Antibody variants against a Bacillales thioesterase

The target is a thioesterase from Bacillales: MFTKQINVRFSECDGLGHVNNTTYYVYMEEARVDLFSLFIPTLDLNEWNLIVASTRCDYLRQVTFAETITVYTWLSRIGSSSMMIEHALQNADGLWVARGQAVMISYDYKDQQATPITADVREILSKHMSAPDGVPDIR

The starting Fv, with its heavy chain (HC) and light chain (LC) each numbered sequentially: VH: EVQLVQSGAEVKKPGSSVKVSCKASGYNFDGHFLHWVRQAPGQGLEWIGEIIPVVDLANYNQKFKDRATLTVDKSTSTAYMELSSLRSEDTAVYYCAREGSSTSPGGHAAIWGQGTLVTVSS VL: DIQMTQSPSSVSASVGDRVTITCKASQGVNNLRAWYQQKPGKSPKLLIYAGNNLHSGVPSRFSDSGSGTDFTLTISSLQPEDFATYFCQQLNDDTYTFGGGTKVEIK

Backbone model:
């Protein structure tokens, strides 16, 4: 699995100091960058070969300004051209604050079609299929 | 509780088609891959294909790609497998199966439907 | 396609025996594998997934071991309810190939 620490910023919160629901998707997207680099090592947007086809987030606990969140990312499924990406967000007290999921597709933008995940990339991805202990199931 | 309930047994003539339904309940239908697997009498398990309902994307075993069609109806949480140009060799029990939970890595079939016997005879 | 060769095709054993079932893949599958149990007239049931992870409700007498291309399902002490056919499956590529099955008969 991949991990990413995020420090919650003032601008990411509403007037009550709670992280805006849409901001959780930004945290999850940032947490996928290490995964993106397996497909595009340079992260060059001109070489981009991935589409995020769907995302979802279950909000479990509120998060406030100045908290540190750890985002855990793993794969629950590696298909021919598609991947099910899992996210779980944990606060500093070890409590789960959000649970997320994304469908990613290996994609050729020129031909506008899904492409097979290569054997080399698939082998590396297979090493990242373990969830952290105690993660809640997605709804 | 998570359940997959399949349509009833069918008897078909060679050259016709069959459409087996699989109604899901007790979970978010869109967020899990569904698999179709068949088993001829006295034989092993054979993977037909898979579908991820949220994006309506199906992948097929090469053996079936010209005859099988996997579809979903998200409004009724129902998956369908259609097999055309039926032959006597297609006589089998057809299963739908859901992958394990999102914390259980990897495409394994954790929840199975009860199976649908399709008999192809002249 | 990753080919799956499962052996033996059948085994007769007594209650309390240690039973092993072997599956060989034509290329490495790492932890992307599963084992199923199927009793006559019933749907398959998941036993083990993603290496040696027991599915909920599966007794600890079932285990998976192996690396690369070779993996083994072990039943450490066979029980009367373990009479069934067992299948391996690879999940490493998009063909999801099953092994041919092993029928375990209790004698």
């Amino acid at each position: 699995m991949f991990t990413k620490q995020i420090n919650v910023r003032f601008s990411e919160c509403d007037g009550l100091g709670h992280v805006n629901n849409t901001t959780y998707y930004v945290y999850m997207e940032e947490a996928r960058v290490d995964l993106f680099s397996l497909f595009i090592p340079t992260l060059d947007l001109n070489e981009w070969n991935l589409i995020v086809a769907s995302t979802r987030c279950d909000y479990l606990r509120q998060v406030t300004f100045a908290e540190t969140i750890t985002v855990y990312t793993w794969l629950s499924r590696i298909g021919s051209s598609s991947m099910m990406i899992e996210h779980a967000l944990q606060n500093a007290d070890g409590l789960w604050v959000a649970r997320g999921q994304a469908v990613m597709i290996s994609y050729d933008y020129k031909d506008q079609q899904a492409t097979p995940i290569t054997a080399d990339v698939r082998e590396i991805l297979s090493k990242h299929m373990s969830a952290p202990d105690g993660v809640p199931d997605i709804r | 509780e998570v359940q997959l309930v399949q349509s009833g047994a069918e008897v078909k003539k060679p050259g016709s088609s069959v459409k087996v339904s699989c109604k899901a309940s007790g979970y978010n239908f869109d967020g899990h891959f569904l698999h179709w697997v068949r088993q001829a009498p006295g034989q092993g398990l054979e993977w037909i294909g898979e579908i991820i309902p949220v994006v309506d994307l199906a992948n097929y075993n090469q053996k079936f790609k010209d005859r099988a069609t996997l579809t979903v109806d998200k409004s009724t949480s129902t998956a369908y497998m259609e097999l055309s140009s039926l032959r006597s060799e297609d006589t089998a029990v057809y299963y739908c199966a859901r992958e394990g939970s999102s914390t259980s890595p990897g495409g394994h079939a954790a929840i199975w439907g009860q199976g649908t016997l399709v008999t192809v005879s002249s | 396609d990753i080919q799956m060769t499962q052996s033996p095709s059948s085994v007769s054993a007594s209650v309390g025996d240690r039973v092993t079932i072997t599956c060989k893949a034509s290329q490495g599958v790492n932890n992307l594998r599963a084992w199923y149990q199927q009793k006559p007239g019933k749907s398959p049931k998941l036993l083990i997934y993603a290496g040696n992870n027991l599915h909920s409700g599966v007794p600890s007498r079932f285990s998976d071991s192996g690396s690369g291309t070779d993996f083994t399902l072990t039943i450490s002490s066979l029980q009367p309810e373990d009479f069934a056919t067992y299948f391996c499956q690879q999940l490493n590529d998009d063909t999801y190939t099953f092994g041919g099955g092993t029928k375990v008969e209790i004698k």

All structures and outcomes here are computed predictions, untested by experiment.

Problem 1. The starting design is the reference, meaning the best so far. What does G to W at HC position 106 do?

Solution. Computed binding goes down. HC G106, in CDR-H3, forms a backbone-to-backbone hydrogen bond with target S76, whereas the variant cannot be placed reliably. Tryptophan may be too bulky where the backbones meet.

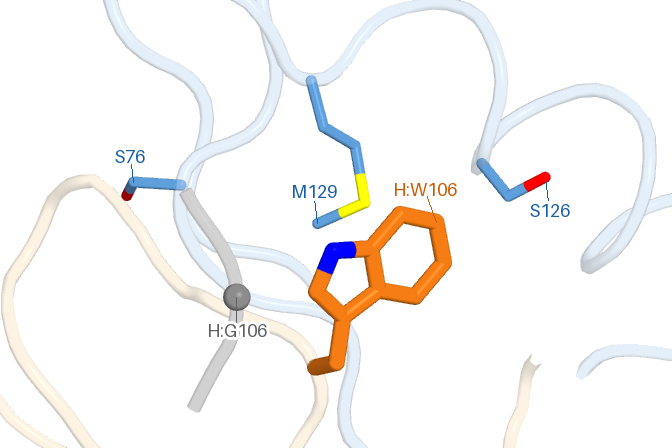
G to W at HC position 106 near target S76, S126 and M129, with the old side chain gray, the new orange and the target's residues blue. In every panel, a dashed line is a polar contact in that particular model; only those that persist from model to model count as bonds in the text.

Problem 2. What follows from P to S at HC position 105 with N to H at LC position 30?

Solution. Predicted affinity decreases. HC P105 in CDR-H3 rests against target M129, and LC N30 in CDR-L1 grazes target S126. The variant's placement is uncertain, and neither edit can be singled out.

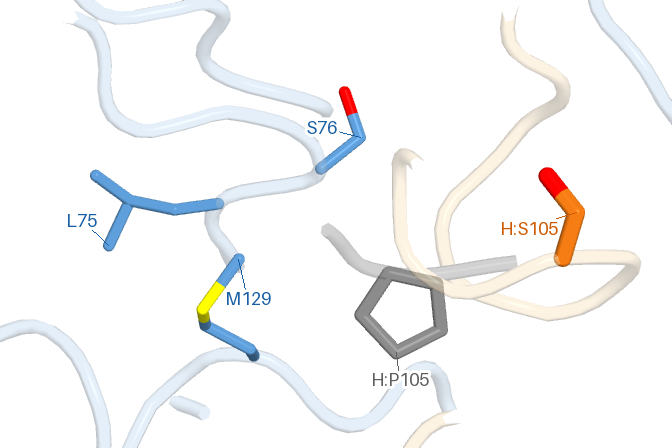
P to S at HC position 105, overlaid on the reference pose near target L75, S76 and M129.

Problem 3. How does N to Y at LC position 92 fare?

Solution. Computed binding goes up, and this variant becomes the reference. In CDR-L3, asparagine only brushes target R122, while tyrosine hydrogen bonds to target E123. Its longer reach probably accounts for the gain, although HC F33 loses contact with target M84.

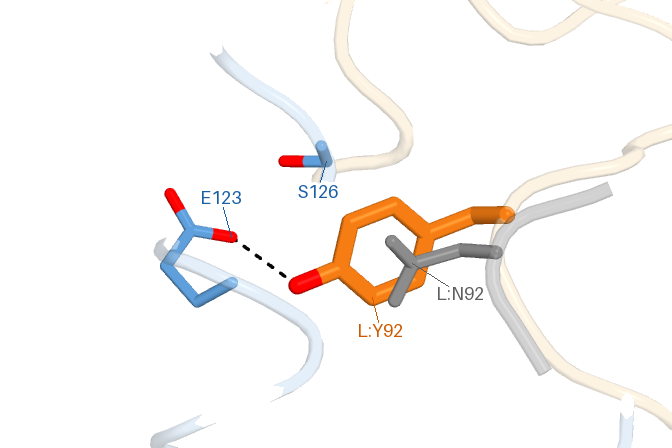
N to Y at LC position 92, with target E123 and S126.

Problem 4. What happens with F to D at HC position 33?

Solution. Predicted affinity decreases sharply. The phenylalanine, in CDR-H1, lies against target R77, and with aspartate no dependable pose emerges. Although its charge complements arginine, aspartate apparently cannot replace a broad ring.

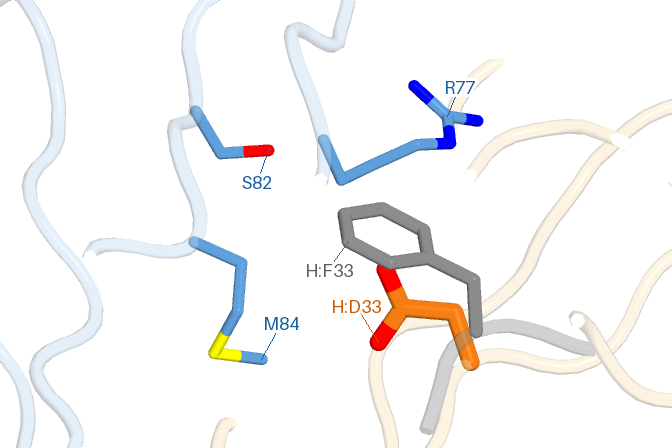
F to D at HC position 33, overlaid on the reference pose near target R77, S82 and M84.

Problem 5. What is the effect of L to A at HC position 57?

Solution. Computed binding goes down steeply. This CDR-H2 leucine only skims target S81, S82 and I105, yet the alanine variant has no settled placement. Such light contacts do not explain so large a loss.

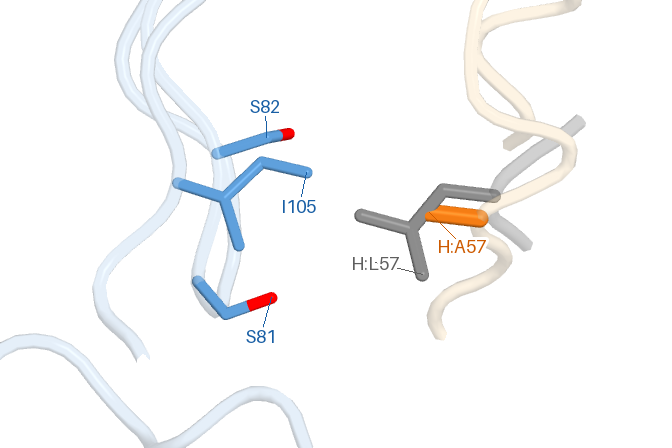
L to A at HC position 57, with target S81, S82 and I105.

Problem 6. What if F to Y at HC position 33 accompanies L to A at HC position 57?

Solution. Predicted affinity decreases, so neither edit is kept. HC A57 makes no lasting contact, and HC V55 loses target V103. HC Y33 keeps the packing against target R77, adds M84 and hydrogen bonds to S82. The loss is smaller than with alanine alone, suggesting that tyrosine helps.

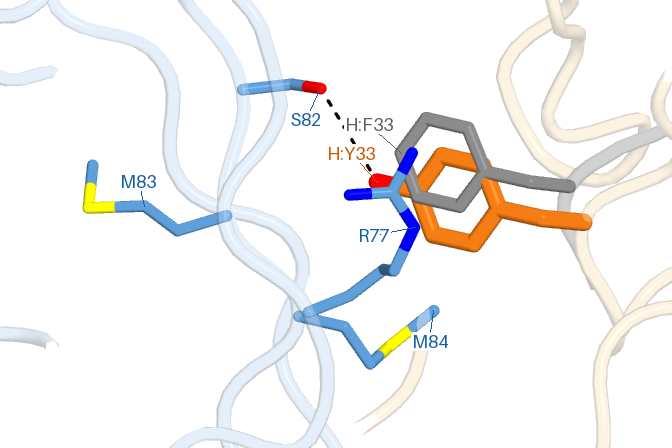
F to Y at HC position 33, with target R77, S82 and M84.

Problem 7. What does G to W at HC position 31 do?

Solution. Computed binding goes up sharply, making this the reference. Glycine in CDR-H1 scarcely reaches target M84 and Q101. Tryptophan spreads across target strand residues S54, T55, R56, M84, Q101, A102 and V103, probably burying surface that glycine leaves open. Elsewhere, HC F33 regains target M84, HC T103 meets target A131, and LC Y96 hydrogen bonds to the backbone of target I78.

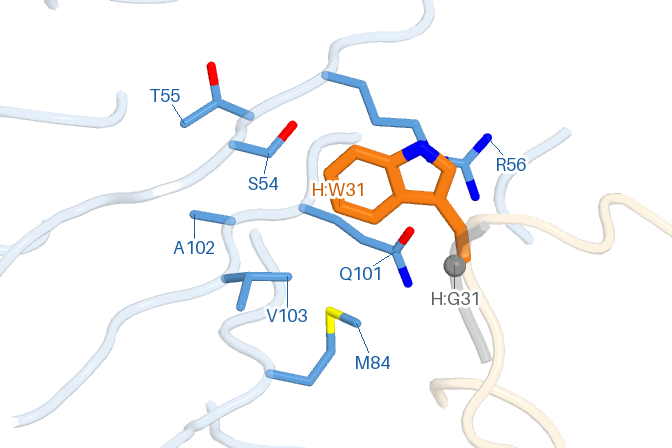
G to W at HC position 31, with target S54, R56, M84, Q101 and V103.

Problem 8. How does Y to E at LC position 92 compare?

Solution. Predicted affinity decreases. Tyrosine both packs against target E123 and hydrogen bonds to it, while glutamate merely brushes target R122 and may be repelled by E123. HC T103 also loses target V135, and LC Y96 its bond to target I78.

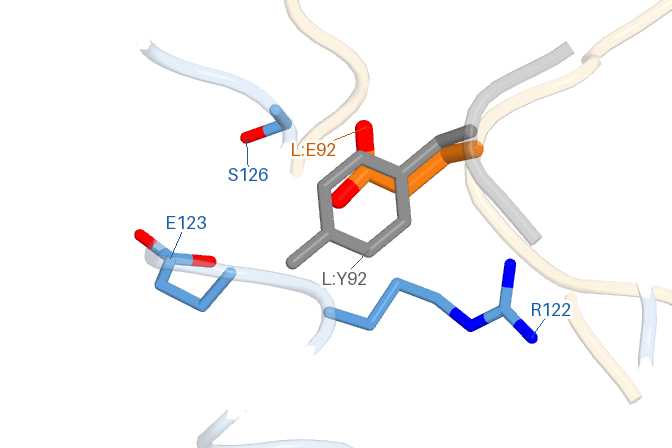
Y to E at LC position 92, with target R122, E123 and S126.

Problem 9. What follows from W to Y at HC position 31?

Solution. With this edit, computed binding goes down. Tyrosine hydrogen bonds to target S54 but retains only R56 of tryptophan's packing partners, and HC F33 and HC I52 both lose target M84. One polar bond seems a poor trade for broad coverage.

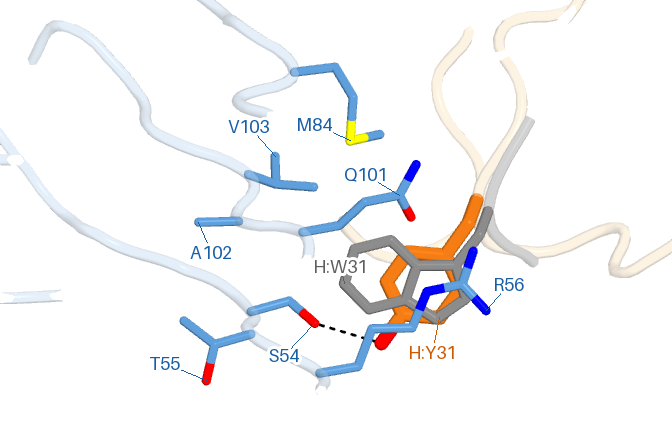
W to Y at HC position 31, with target S54, R56 and M84.

Problem 10. What happens with F to Q at HC position 33 plus V to H at HC position 54?

Solution. There is a large decrease in predicted affinity. HC Q33 still lies against target R77 and hydrogen bonds to it. In CDR-H2, HC H54 bonds to target S54, which valine only grazes, and LC Y92 gains target S126. However, HC positions 31, 33 and 52 all lose target M84, and HC N59 loses target S80. Uncovering the methionine may be the main cost, but the edits' shares are unknown.

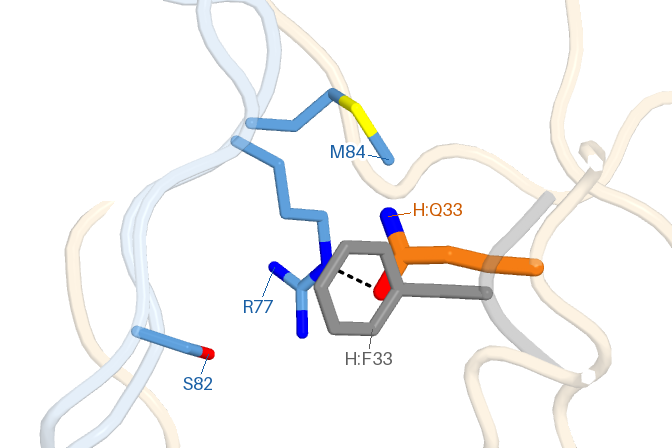
F to Q at HC position 33, with target R77, S82 and M84.

Problem 11. What is the effect of Y to V at LC position 92?

Solution. Computed binding goes down. A backbone hydrogen bond to target R122 replaces tyrosine's contacts with E123. Valine is short and has no hydroxyl, which likely leaves it unable to engage that glutamate.

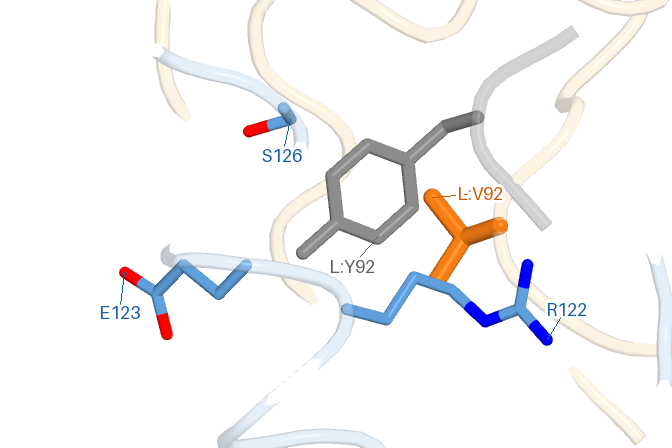
Y to V at LC position 92, with target R122, E123 and S126.

Problem 12. How does D to S at LC position 94 fare?

Solution. Predicted affinity is about level, and the reference stays. Both residues sit against target S80 from CDR-L3, but only aspartate hydrogen bonds to it. LC Y92 gains target R122, while HC T103 loses target A131. The bond appears dispensable, or its loss is offset.

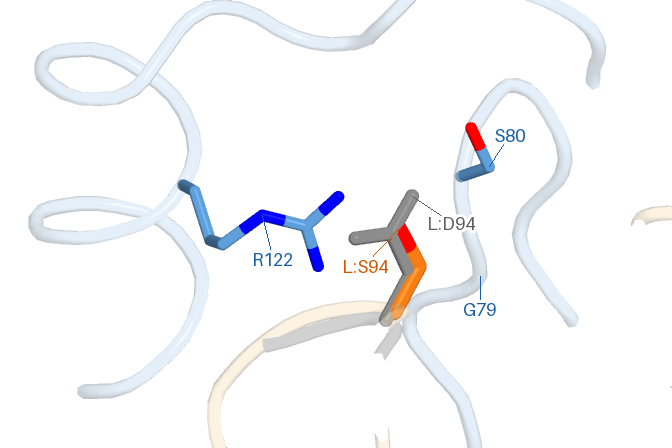
D to S at LC position 94, with target G79, S80 and R122.

Problem 13. What if P to F at HC position 105 accompanies D to Y at LC position 93?

Solution. For this pair, predicted affinity decreases. Phenylalanine meets target M129 as proline does, LC Y93 gives up aspartate's faint contact with target R122, and HC T103 loses target A131. Proline's rigidity may shape the loop, but neither edit is tested alone.

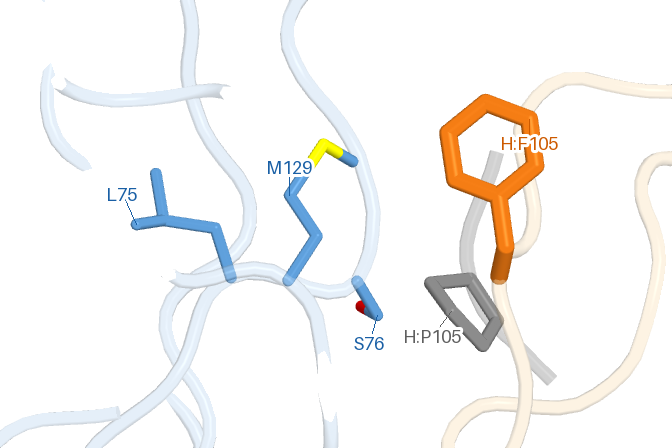
P to F at HC position 105, with target L75, S76 and M129.

Problem 14. What does W to M at HC position 31 do?

Solution. Computed binding goes down. Of the patch under tryptophan, methionine covers only target M84 and V103. HC I52, V55 and T103 also lose target M84, A53 and A131, respectively. Hydrophobicity without the wide ring seems insufficient.

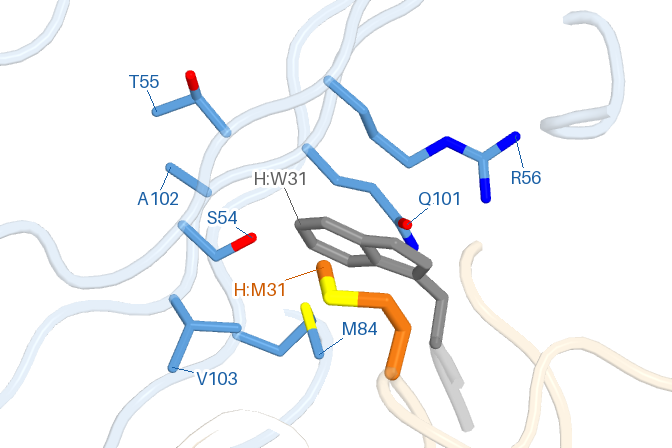
W to M at HC position 31, with target R56, M84 and V103.

Problem 15. What follows from F to Y at HC position 33 with Y to L at LC position 96?

Solution. Predicted affinity increases, and both edits enter the reference. HC Y33 preserves the ring's contacts with target R77 and M84 and adds a hydrogen bond to S82. In CDR-L3, LC L96 hardly reaches target R77, giving up tyrosine's packing there and its bonds to target R77 and I78. Variant 6 hints that HC Y33 helps, but the effect of LC L96 alone is unknown.

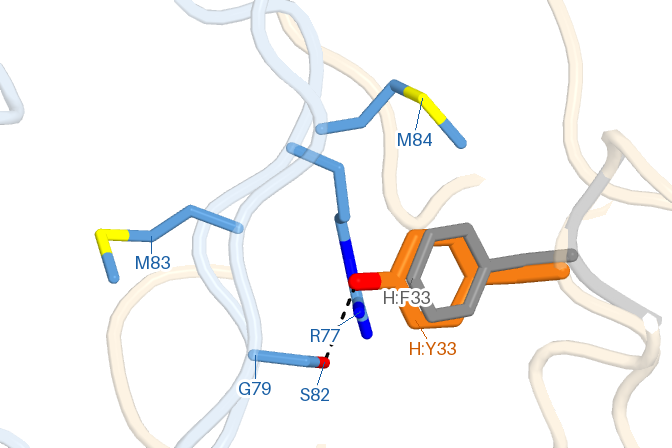
F to Y at HC position 33, with target R77, G79, S82 and M84.

Problem 16. How does G to N at HC position 106 compare?

Solution. Computed binding is essentially unchanged, so glycine stays. Asparagine keeps the backbone hydrogen bond with target S76, suggesting room for a modest side chain, though not for tryptophan.

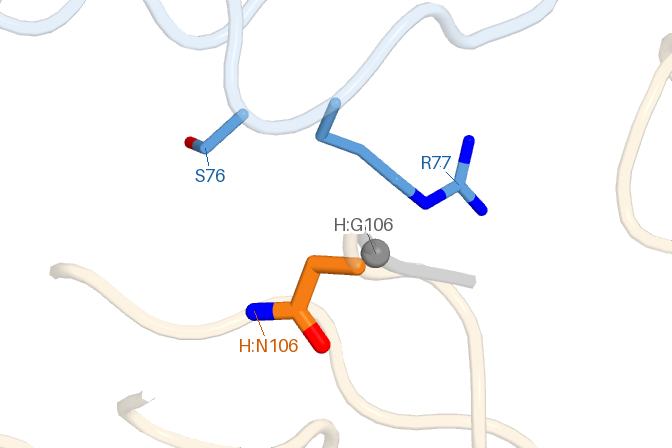
G to N at HC position 106, with target S76 and R77.

The best design is variant 15, carrying HC W31, HC Y33, LC Y92 and LC L96, with a confidently modelled interface and predicted affinity far above the start: VH: EVQLVQSGAEVKKPGSSVKVSCKASGYNFDWHYLHWVRQAPGQGLEWIGEIIPVVDLANYNQKFKDRATLTVDKSTSTAYMELSSLRSEDTAVYYCAREGSSTSPGGHAAIWGQGTLVTVSS VL: DIQMTQSPSSVSASVGDRVTITCKASQGVNNLRAWYQQKPGKSPKLLIYAGNNLHSGVPSRFSDSGSGTDFTLTISSLQPEDFATYFCQQLYDDTLTFGGGTKVEIK

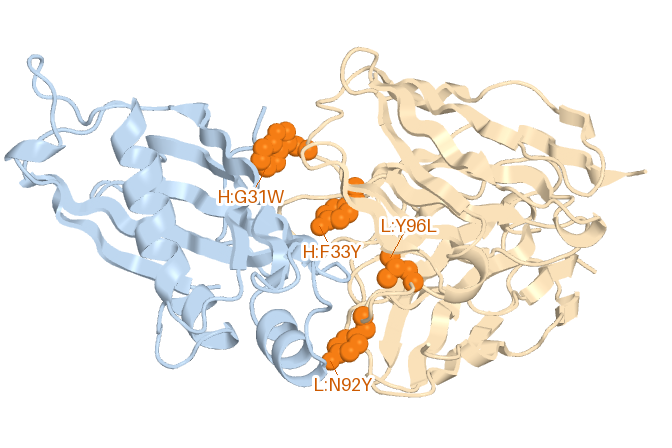
The final complex, with the target pale blue, the binder pale orange and side chains that differ from the start as orange spheres.

The predictions favor aromatic side chains at three positions. At HC 31, tryptophan covers the target strands around M84 and V103 better than glycine, tyrosine or methionine. HC 33 suits a ring against target R77 and M84, probably best as tyrosine bonding to S82. At LC 92, tyrosine reaches target E123 on a helix, where asparagine, glutamate and valine do not.

Around these, the favored design keeps leucine at HC 57 against target I105 and proline at HC 105 against target M129. HC E50 and HC E99 form salt bridges with target R77, though neither is varied. Serine is tolerated at LC 94, as is asparagine at HC 106. The predictions argue against tryptophan at HC 106, aspartate at HC 33, alanine at HC 57, and trading the packing around target M84 for isolated hydrogen bonds.